Ranking nanobody variants against a Bradyrhizobium DUF6894 protein

The starting design is a 117-residue nanobody that sits across the strands and adjoining loops of a DUF6894 domain-containing protein from Bradyrhizobium. All structures and rankings here come from computation, with nothing measured.

Target sequence: MTRYHFWIVDHDRALDAIGRPVGDRDQALVHAKRLAIDLAESGQEYLGKGYAVVVLDDAGIEIHRESIDTAEKSG

Starting nanobody: EVQLVESGGGLVQPGRSLTLSCAASGFTVSEYVMGWYRQAPGKQRELVAAIGGDATTYADSVKGRFTISRDNAKNSIYLQMNSLRPEDTALYYCAAATFRNLNPRYWGQGTQVTVSS

This is the structural model for those sequences.
Amino acid sequence: MTRYHFWIVDHDRALDAIGRPVGDRDQALVHAKRLAIDLAESGQEYLGKGYAVVVLDDAGIEIHRESIDTAEKSG
Amino acid sequence: EVQLVESGGGLVQPGRSLTLSCAASGFTVSEYVMGWYRQAPGKQRELVAAIGGDATTYADSVKGRFTISRDNAKNSIYLQMNSLRPEDTALYYCAAATFRNLNPRYWGQGTQVTVSS
């Protein structure tokens, strides 16, 4: 299992960062998409502000970025 | 013109503490995601700790022992390294990324930390 870091960011700041061991890169991407959907559904305060869930691998390389403003709509 | 200058590395005995510093110029550290990375000989570079806005993250191997911090007045970040182990031996780099791409855009030259009896 490899630790991935899931950052919640907007254009000019980070709100939170969570490190989580997952089985592989594909599972990290699934988790990021799920987290983005959960944030979009949990309240209106995150929508329309440019927030995204960003995935870093254990080397600190950004491997994925999921915008919460499009997560519900693009399916 | 961006520069990142690390300092504070050295030779220490296992179990001791060391503080690394990274002084930034050409940009404001509070506007970036700042990070500490390390690379041991023959290994891939790895993220040790990062700080951006109110968020911090740490590698599992250092969690509870290392602390990243930021001093905006000095435009600097620090890495407090406690309970050092031989496995922490590496060249430590300071790095900076924007919030739009967390892959670092700027890197320092590195400062060597050696933990040995």
């Amino acid at each position: 299992m490899t630790r991935y870091h899931f950052w919640i960011v907007d254009h000019d700041r980070a709100l939170d960062a969570i490190g989580r061991p997952v089985g592989d890169r594909d599972q990290a991407l699934v988790h990021a998409k799920r987290l983005a959907i959960d944030l979009a559904e949990s309240g209106q305060e995150y929508l329309g502000k440019g927030y995204a869930v960003v995935v870093l691998d254990d080397a600190g390389i950004e491997i994925h970025r999921e915008s919460i403003d499009t997560a519900e709509k693009s399916g | 013109e961006v520069q990142l200058v690390e300092s504070g590395g050295g030779l220490v005995q296992p179990g001791r503490s060391l503080t690394l510093s990274c002084a930034a110029s050409g940009f404001t550290v509070s506007e970036y995601v700042m990070g500490w990375y390390r690379q041991a000989p023959g290994k891939q570079r790895e993220l040790v700790a990062a700080i951006g806005g109110d968020a911090t993250t740490y590698a599992d191997s250092v969690k509870g022992r290392f602390t990243i911090s930021r001093d905006n007045a000095k435009n600097s970040i620090y890495l407090q390294m406690n309970s050092l182990r031989p496995e922490d031996t590496a060249l430590y780099y300071c790095a900076a990324a924007t919030f739009r791409n967390l892959n670092p855009r700027y890197w320092g030259q590195g400062t060597q930390v050696t933990v040995s009896s």

Numbering runs sequentially along each chain, without an antibody scheme. The binder's V33 in CDR1 and A50, A55 and T57 in CDR2 gather around target W7. From CDR3, L102 rests against target W7, V54 and L56, F99 lies along target V9 and D12 to A14, and hydrogen bonds reach target E62 and R65. Framework residue L47 meets target D58 and G60, while binder D60 forms a salt bridge with target R3. Each candidate mutates the incumbent, meaning the best binder so far, and is compared with it.

A50M ranks better than the start and becomes the incumbent. Alanine touches only target W7, whereas methionine also reaches L56. Its long, flexible side chain probably fills hydrophobic space that alanine leaves empty.

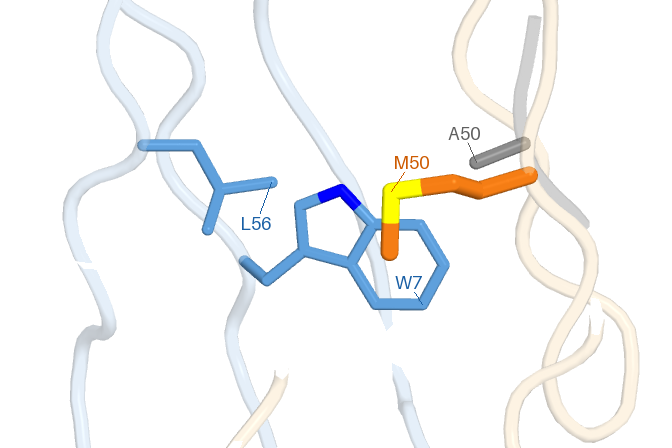
A50M is shown beside target W7 and L56, with the old side chain gray, the new one orange and the target residues blue. Each close-up shows one of several predicted models, with close polar atoms joined by dashes; the discussion ignores those that don't recur across predictions.

M50W ranks far worse. Methionine's fit against target W7 and L56 gives way to a complex that cannot be modelled reliably. A rigid indole may be too bulky here.

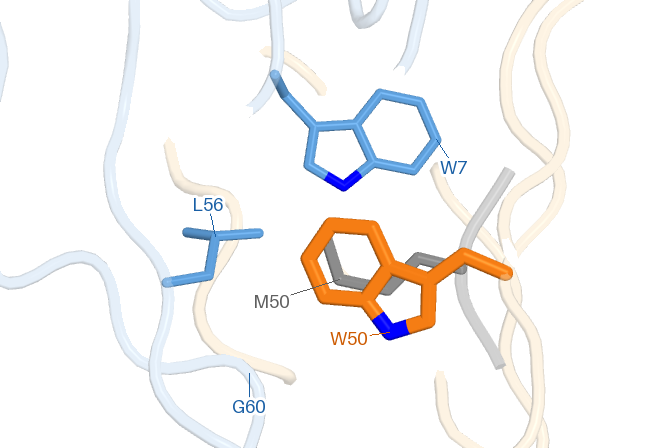
M50W is shown with target W7, L56 and G60.

With G52V in CDR2, the design ranks far worse. Glycine only grazes target W7 and A14, and the valine variant has no dependable placement. A branched side chain could crowd this close approach or strain the loop.

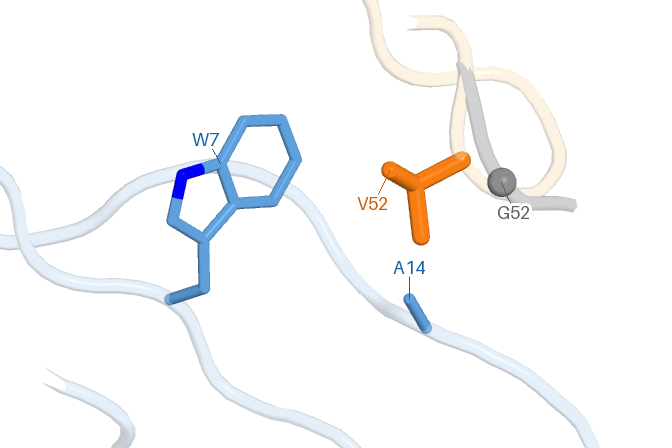
G52V appears beside target W7 and A14.

Pairing Y58R in CDR2 with L102Q in CDR3 leaves the ranking about level, so the incumbent stays. Y58 brushes target H5, and L102 has its hydrophobic patch and a backbone hydrogen bond to target E62, but neither replacement holds a consistent contact. The binder shifts, giving up some packing by L47, M50 and T57. In exchange, its V33 reaches target L56, and its E31 and Y37 hydrogen-bond to the backbone of target A14 and A59, respectively, which may offset the losses.

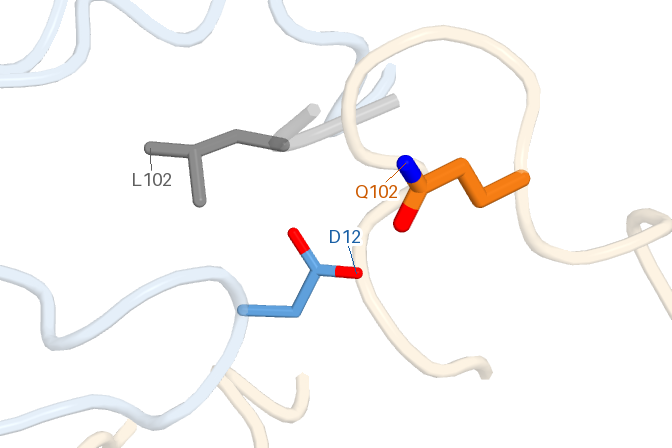
L102Q is shown near target D12, with the old binder overlaid on the new pose.

The candidate carrying M50L and, in CDR3, R100Y ranks worse. Tyrosine preserves arginine's contact with target H11 and its backbone hydrogen bond to R65. Leucine keeps target W7 but loses L56, making its shorter reach a plausible cause, though the two mutations are not tested separately.

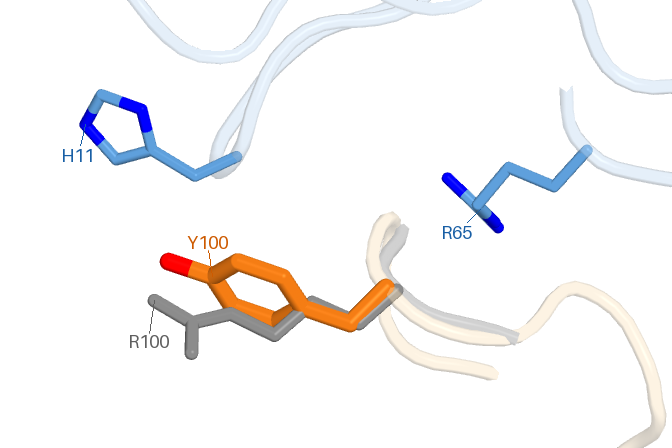
R100Y appears with target H11 and R65.

N101D in CDR3 ranks essentially the same and is not kept. Asparagine skims target E62 and R65, while aspartate puts a negative charge near that glutamate. Any repulsion seems to cost little at such a marginal contact.

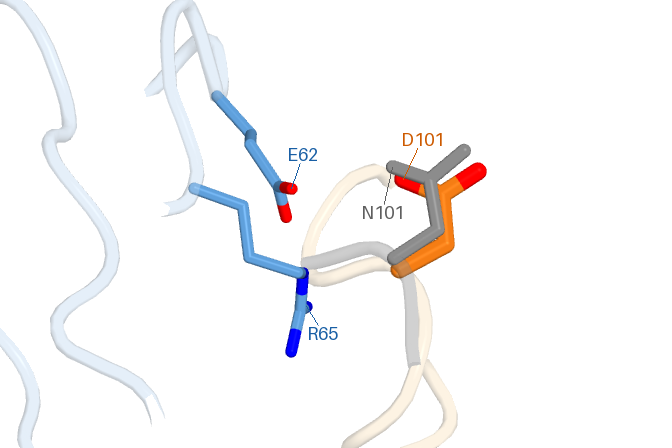
N101D is drawn alongside target E62 and R65.

A far worse ranking follows N103K, also in CDR3. Asparagine lies against target E62 and hydrogen-bonds to its backbone, but with lysine the binder's position becomes uncertain. The short polar group apparently offers a geometry that a complementary charge cannot replace.

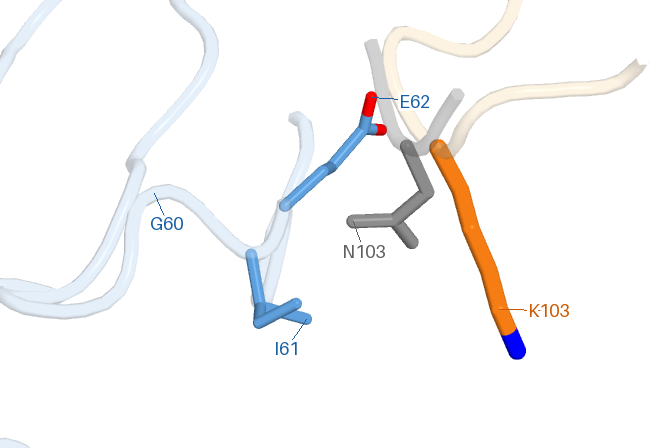
N103K is shown with target G60, I61 and E62.

Together, E31N in CDR1 and A59G in CDR2 rank better, and both pass into the incumbent. Neither position consistently touches the target before or after, so the contacts do not explain the gain, and neither mutation can take sole credit.

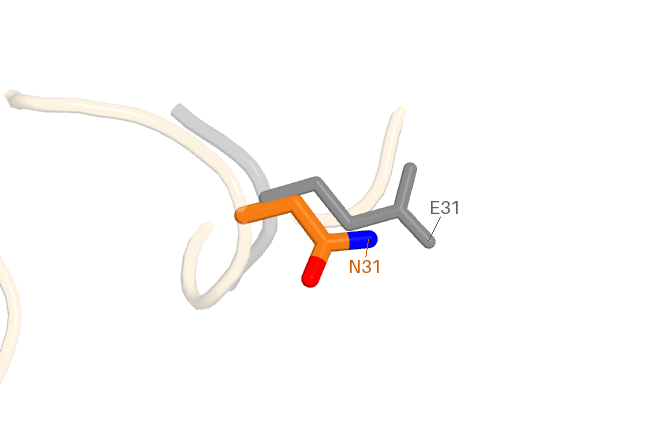
E31N is shown with no target residue near enough to draw.

Combining T57V with L102W ranks far worse and yields no trustworthy pose. In the incumbent, T57 touches target H5 and hydrogen-bonds to W7, while L102 nestles against target W7, V54 and L56. Losing the hydroxyl, crowding that patch, or both could be responsible.

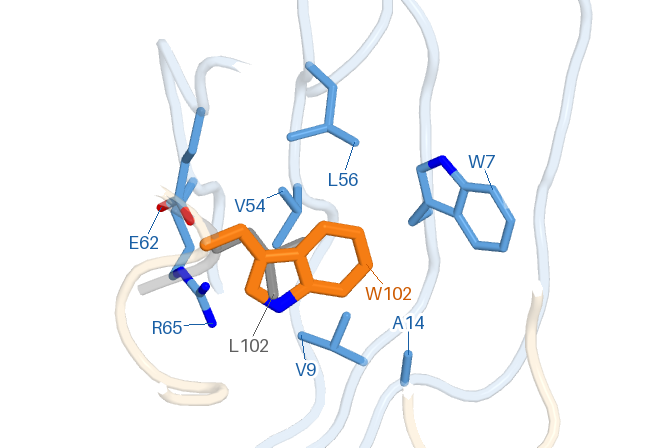
L102W appears among target residues including W7, V54, L56 and E62.

R100K with L102Y ranks far worse. The incumbent's backbone hydrogen bonds from these positions to target R65 and E62 cannot be assessed in so uncertain a complex. Lysine conserves the charge, so suspicion falls on the aromatic ring at 102, although the pairing leaves that unproven.

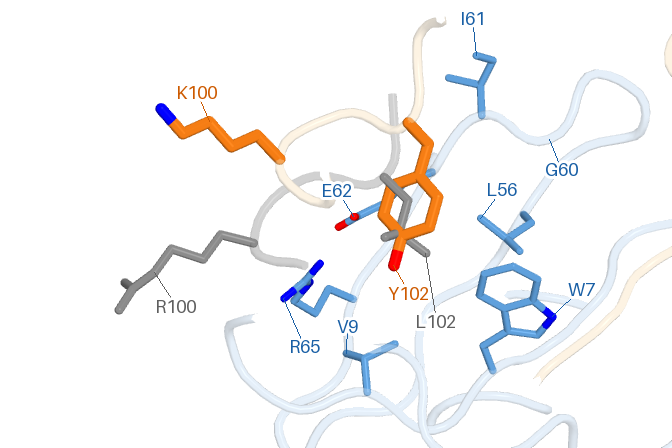
L102Y and R100K are shown with target residues including W7, L56, E62 and R65.

V33L in CDR1 ranks better and is carried forward. Both side chains lie against target W7, but the surroundings adjust. Binder L47 now touches target H5, while binder T57 reaches target A17 and moves its hydrogen bond from W7 to H5. The slightly longer leucine may seat the binder more snugly on the strands.

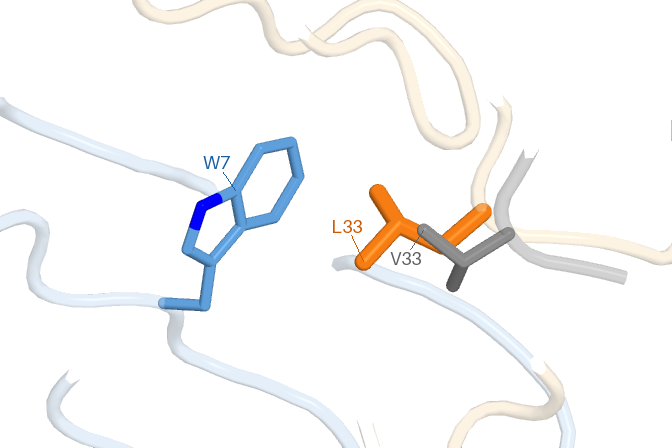
V33L is drawn against target W7.

When L33F accompanies I51F in CDR2, the candidate ranks far worse. Position 33 still meets target W7, and position 51 still only grazes it. However, binder T57 loses target I18 and binder F99 loses target V9, suggesting that the added bulk disturbs packing farther away.

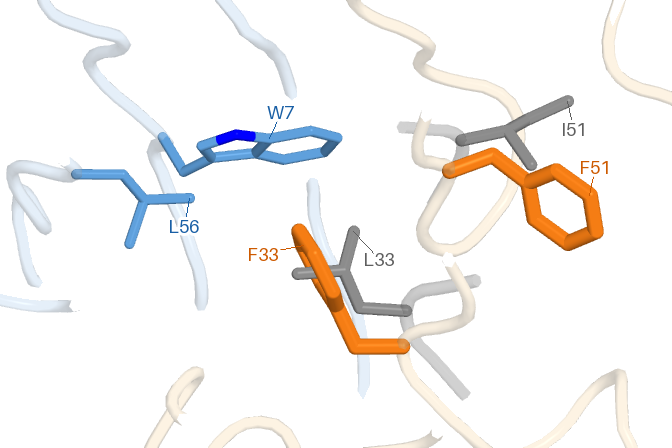
L33F and I51F appear with target W7 and L56.

On its own, T57I ranks worse. Isoleucine retains contact with target H5, W7 and A17 but loses I18 and the hydrogen bond to H5. Binder L47 also parts from that histidine. Threonine probably suits this spot because it combines compact packing with a hydroxyl.

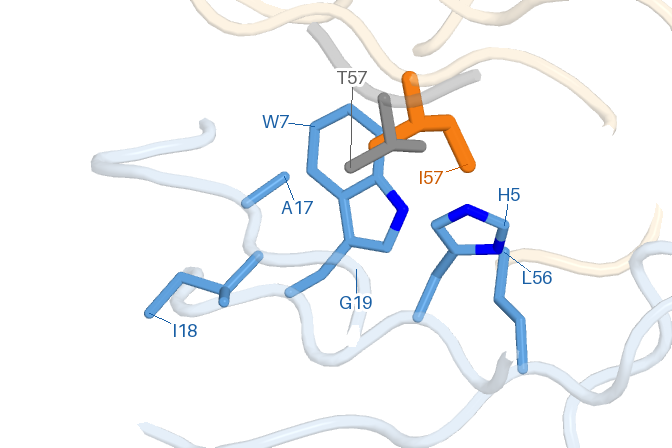
T57I is shown with target residues including H5, W7, A17 and I18.

Y58L plus F99N ranks far worse, with no reliable arrangement of the two proteins. Y58 has only glancing contact with target R3 and H5, whereas F99 covers target V9, D12, R13 and A14. Losing the phenylalanine ring seems the likelier cause, but neither mutation is isolated.

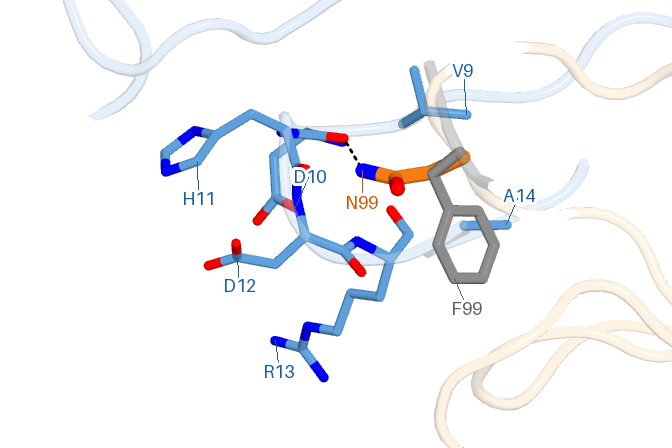
F99N is drawn beside the target stretch from V9 to A14.

Back in CDR1, N31W ranks far worse. Asparagine just brushes target D12, and the tryptophan variant cannot be placed with confidence. A large ring may be a poor match for this polar edge.

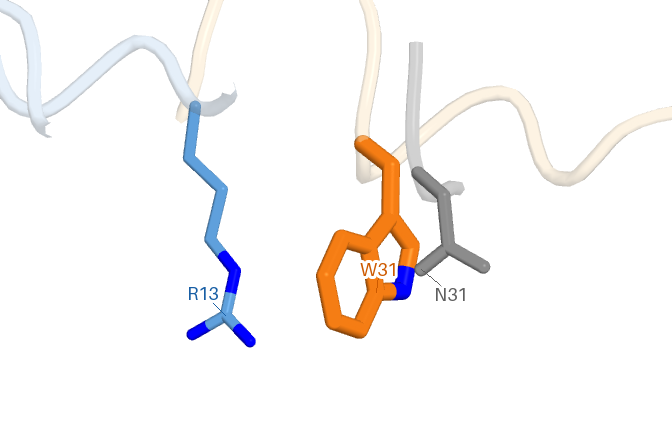
N31W appears near target R13.

N31L also ranks far worse. Leucine keeps the faint contact with target D12, but binder T57 loses target A17 and I18, and binder K63 approaches the similarly charged target R3. The effect looks indirect, since the local contact does not explain it.

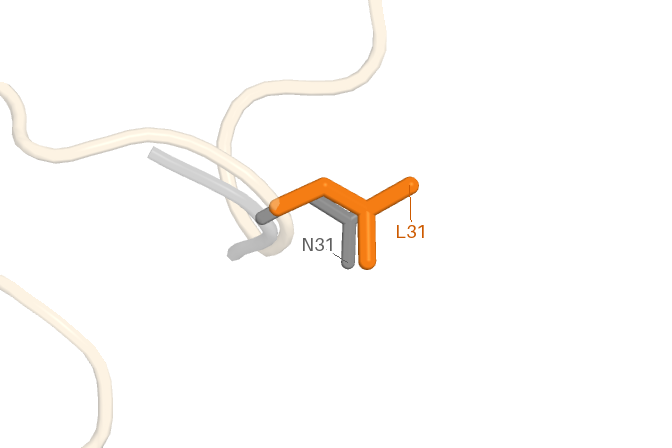
N31L is shown without target residues, as none lies close enough.

The best design overall carries E31N, V33L, A50M and A59G. It ranks far better than the start, and its interface is predicted with confidence.

Final nanobody: EVQLVESGGGLVQPGRSLTLSCAASGFTVSNYLMGWYRQAPGKQRELVAMIGGDATTYGDSVKGRFTISRDNAKNSIYLQMNSLRPEDTALYYCAAATFRNLNPRYWGQGTQVTVSS

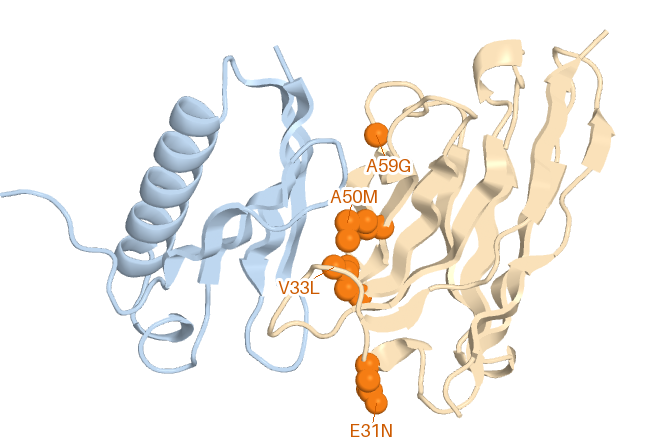
The final complex has the target in pale blue, the binder in pale orange and the side chains changed from the start as orange spheres.

Against this target, the predictions favor aliphatic side chains around its W7 and L56: leucine at binder position 33 and methionine at 50, supported by A55 and L102. They favor threonine at 57 for packing and hydrogen bonding at target H5, glycine at 52, and asparagine at 103 against the backbone of target E62. The modelled interface also rests on aromatic F99 along the target's V9 to A14 stretch, backbone hydrogen bonds to target R65, and framework L47 and D60. Binder N31 and G59 are supported only as a pair.

The predictions disfavor tryptophan at binder position 50, valine at 52, isoleucine at 57, lysine at 103 and large hydrophobic residues at 31. Aromatics at 33, 51 and 102 also look risky, though that evidence comes from paired mutations, and glutamine at 102 is tolerated alongside Y58R in a shifted pose. Overall, they favor modest extra reach around target W7 with the nearby hydrogen-bonding side chains preserved.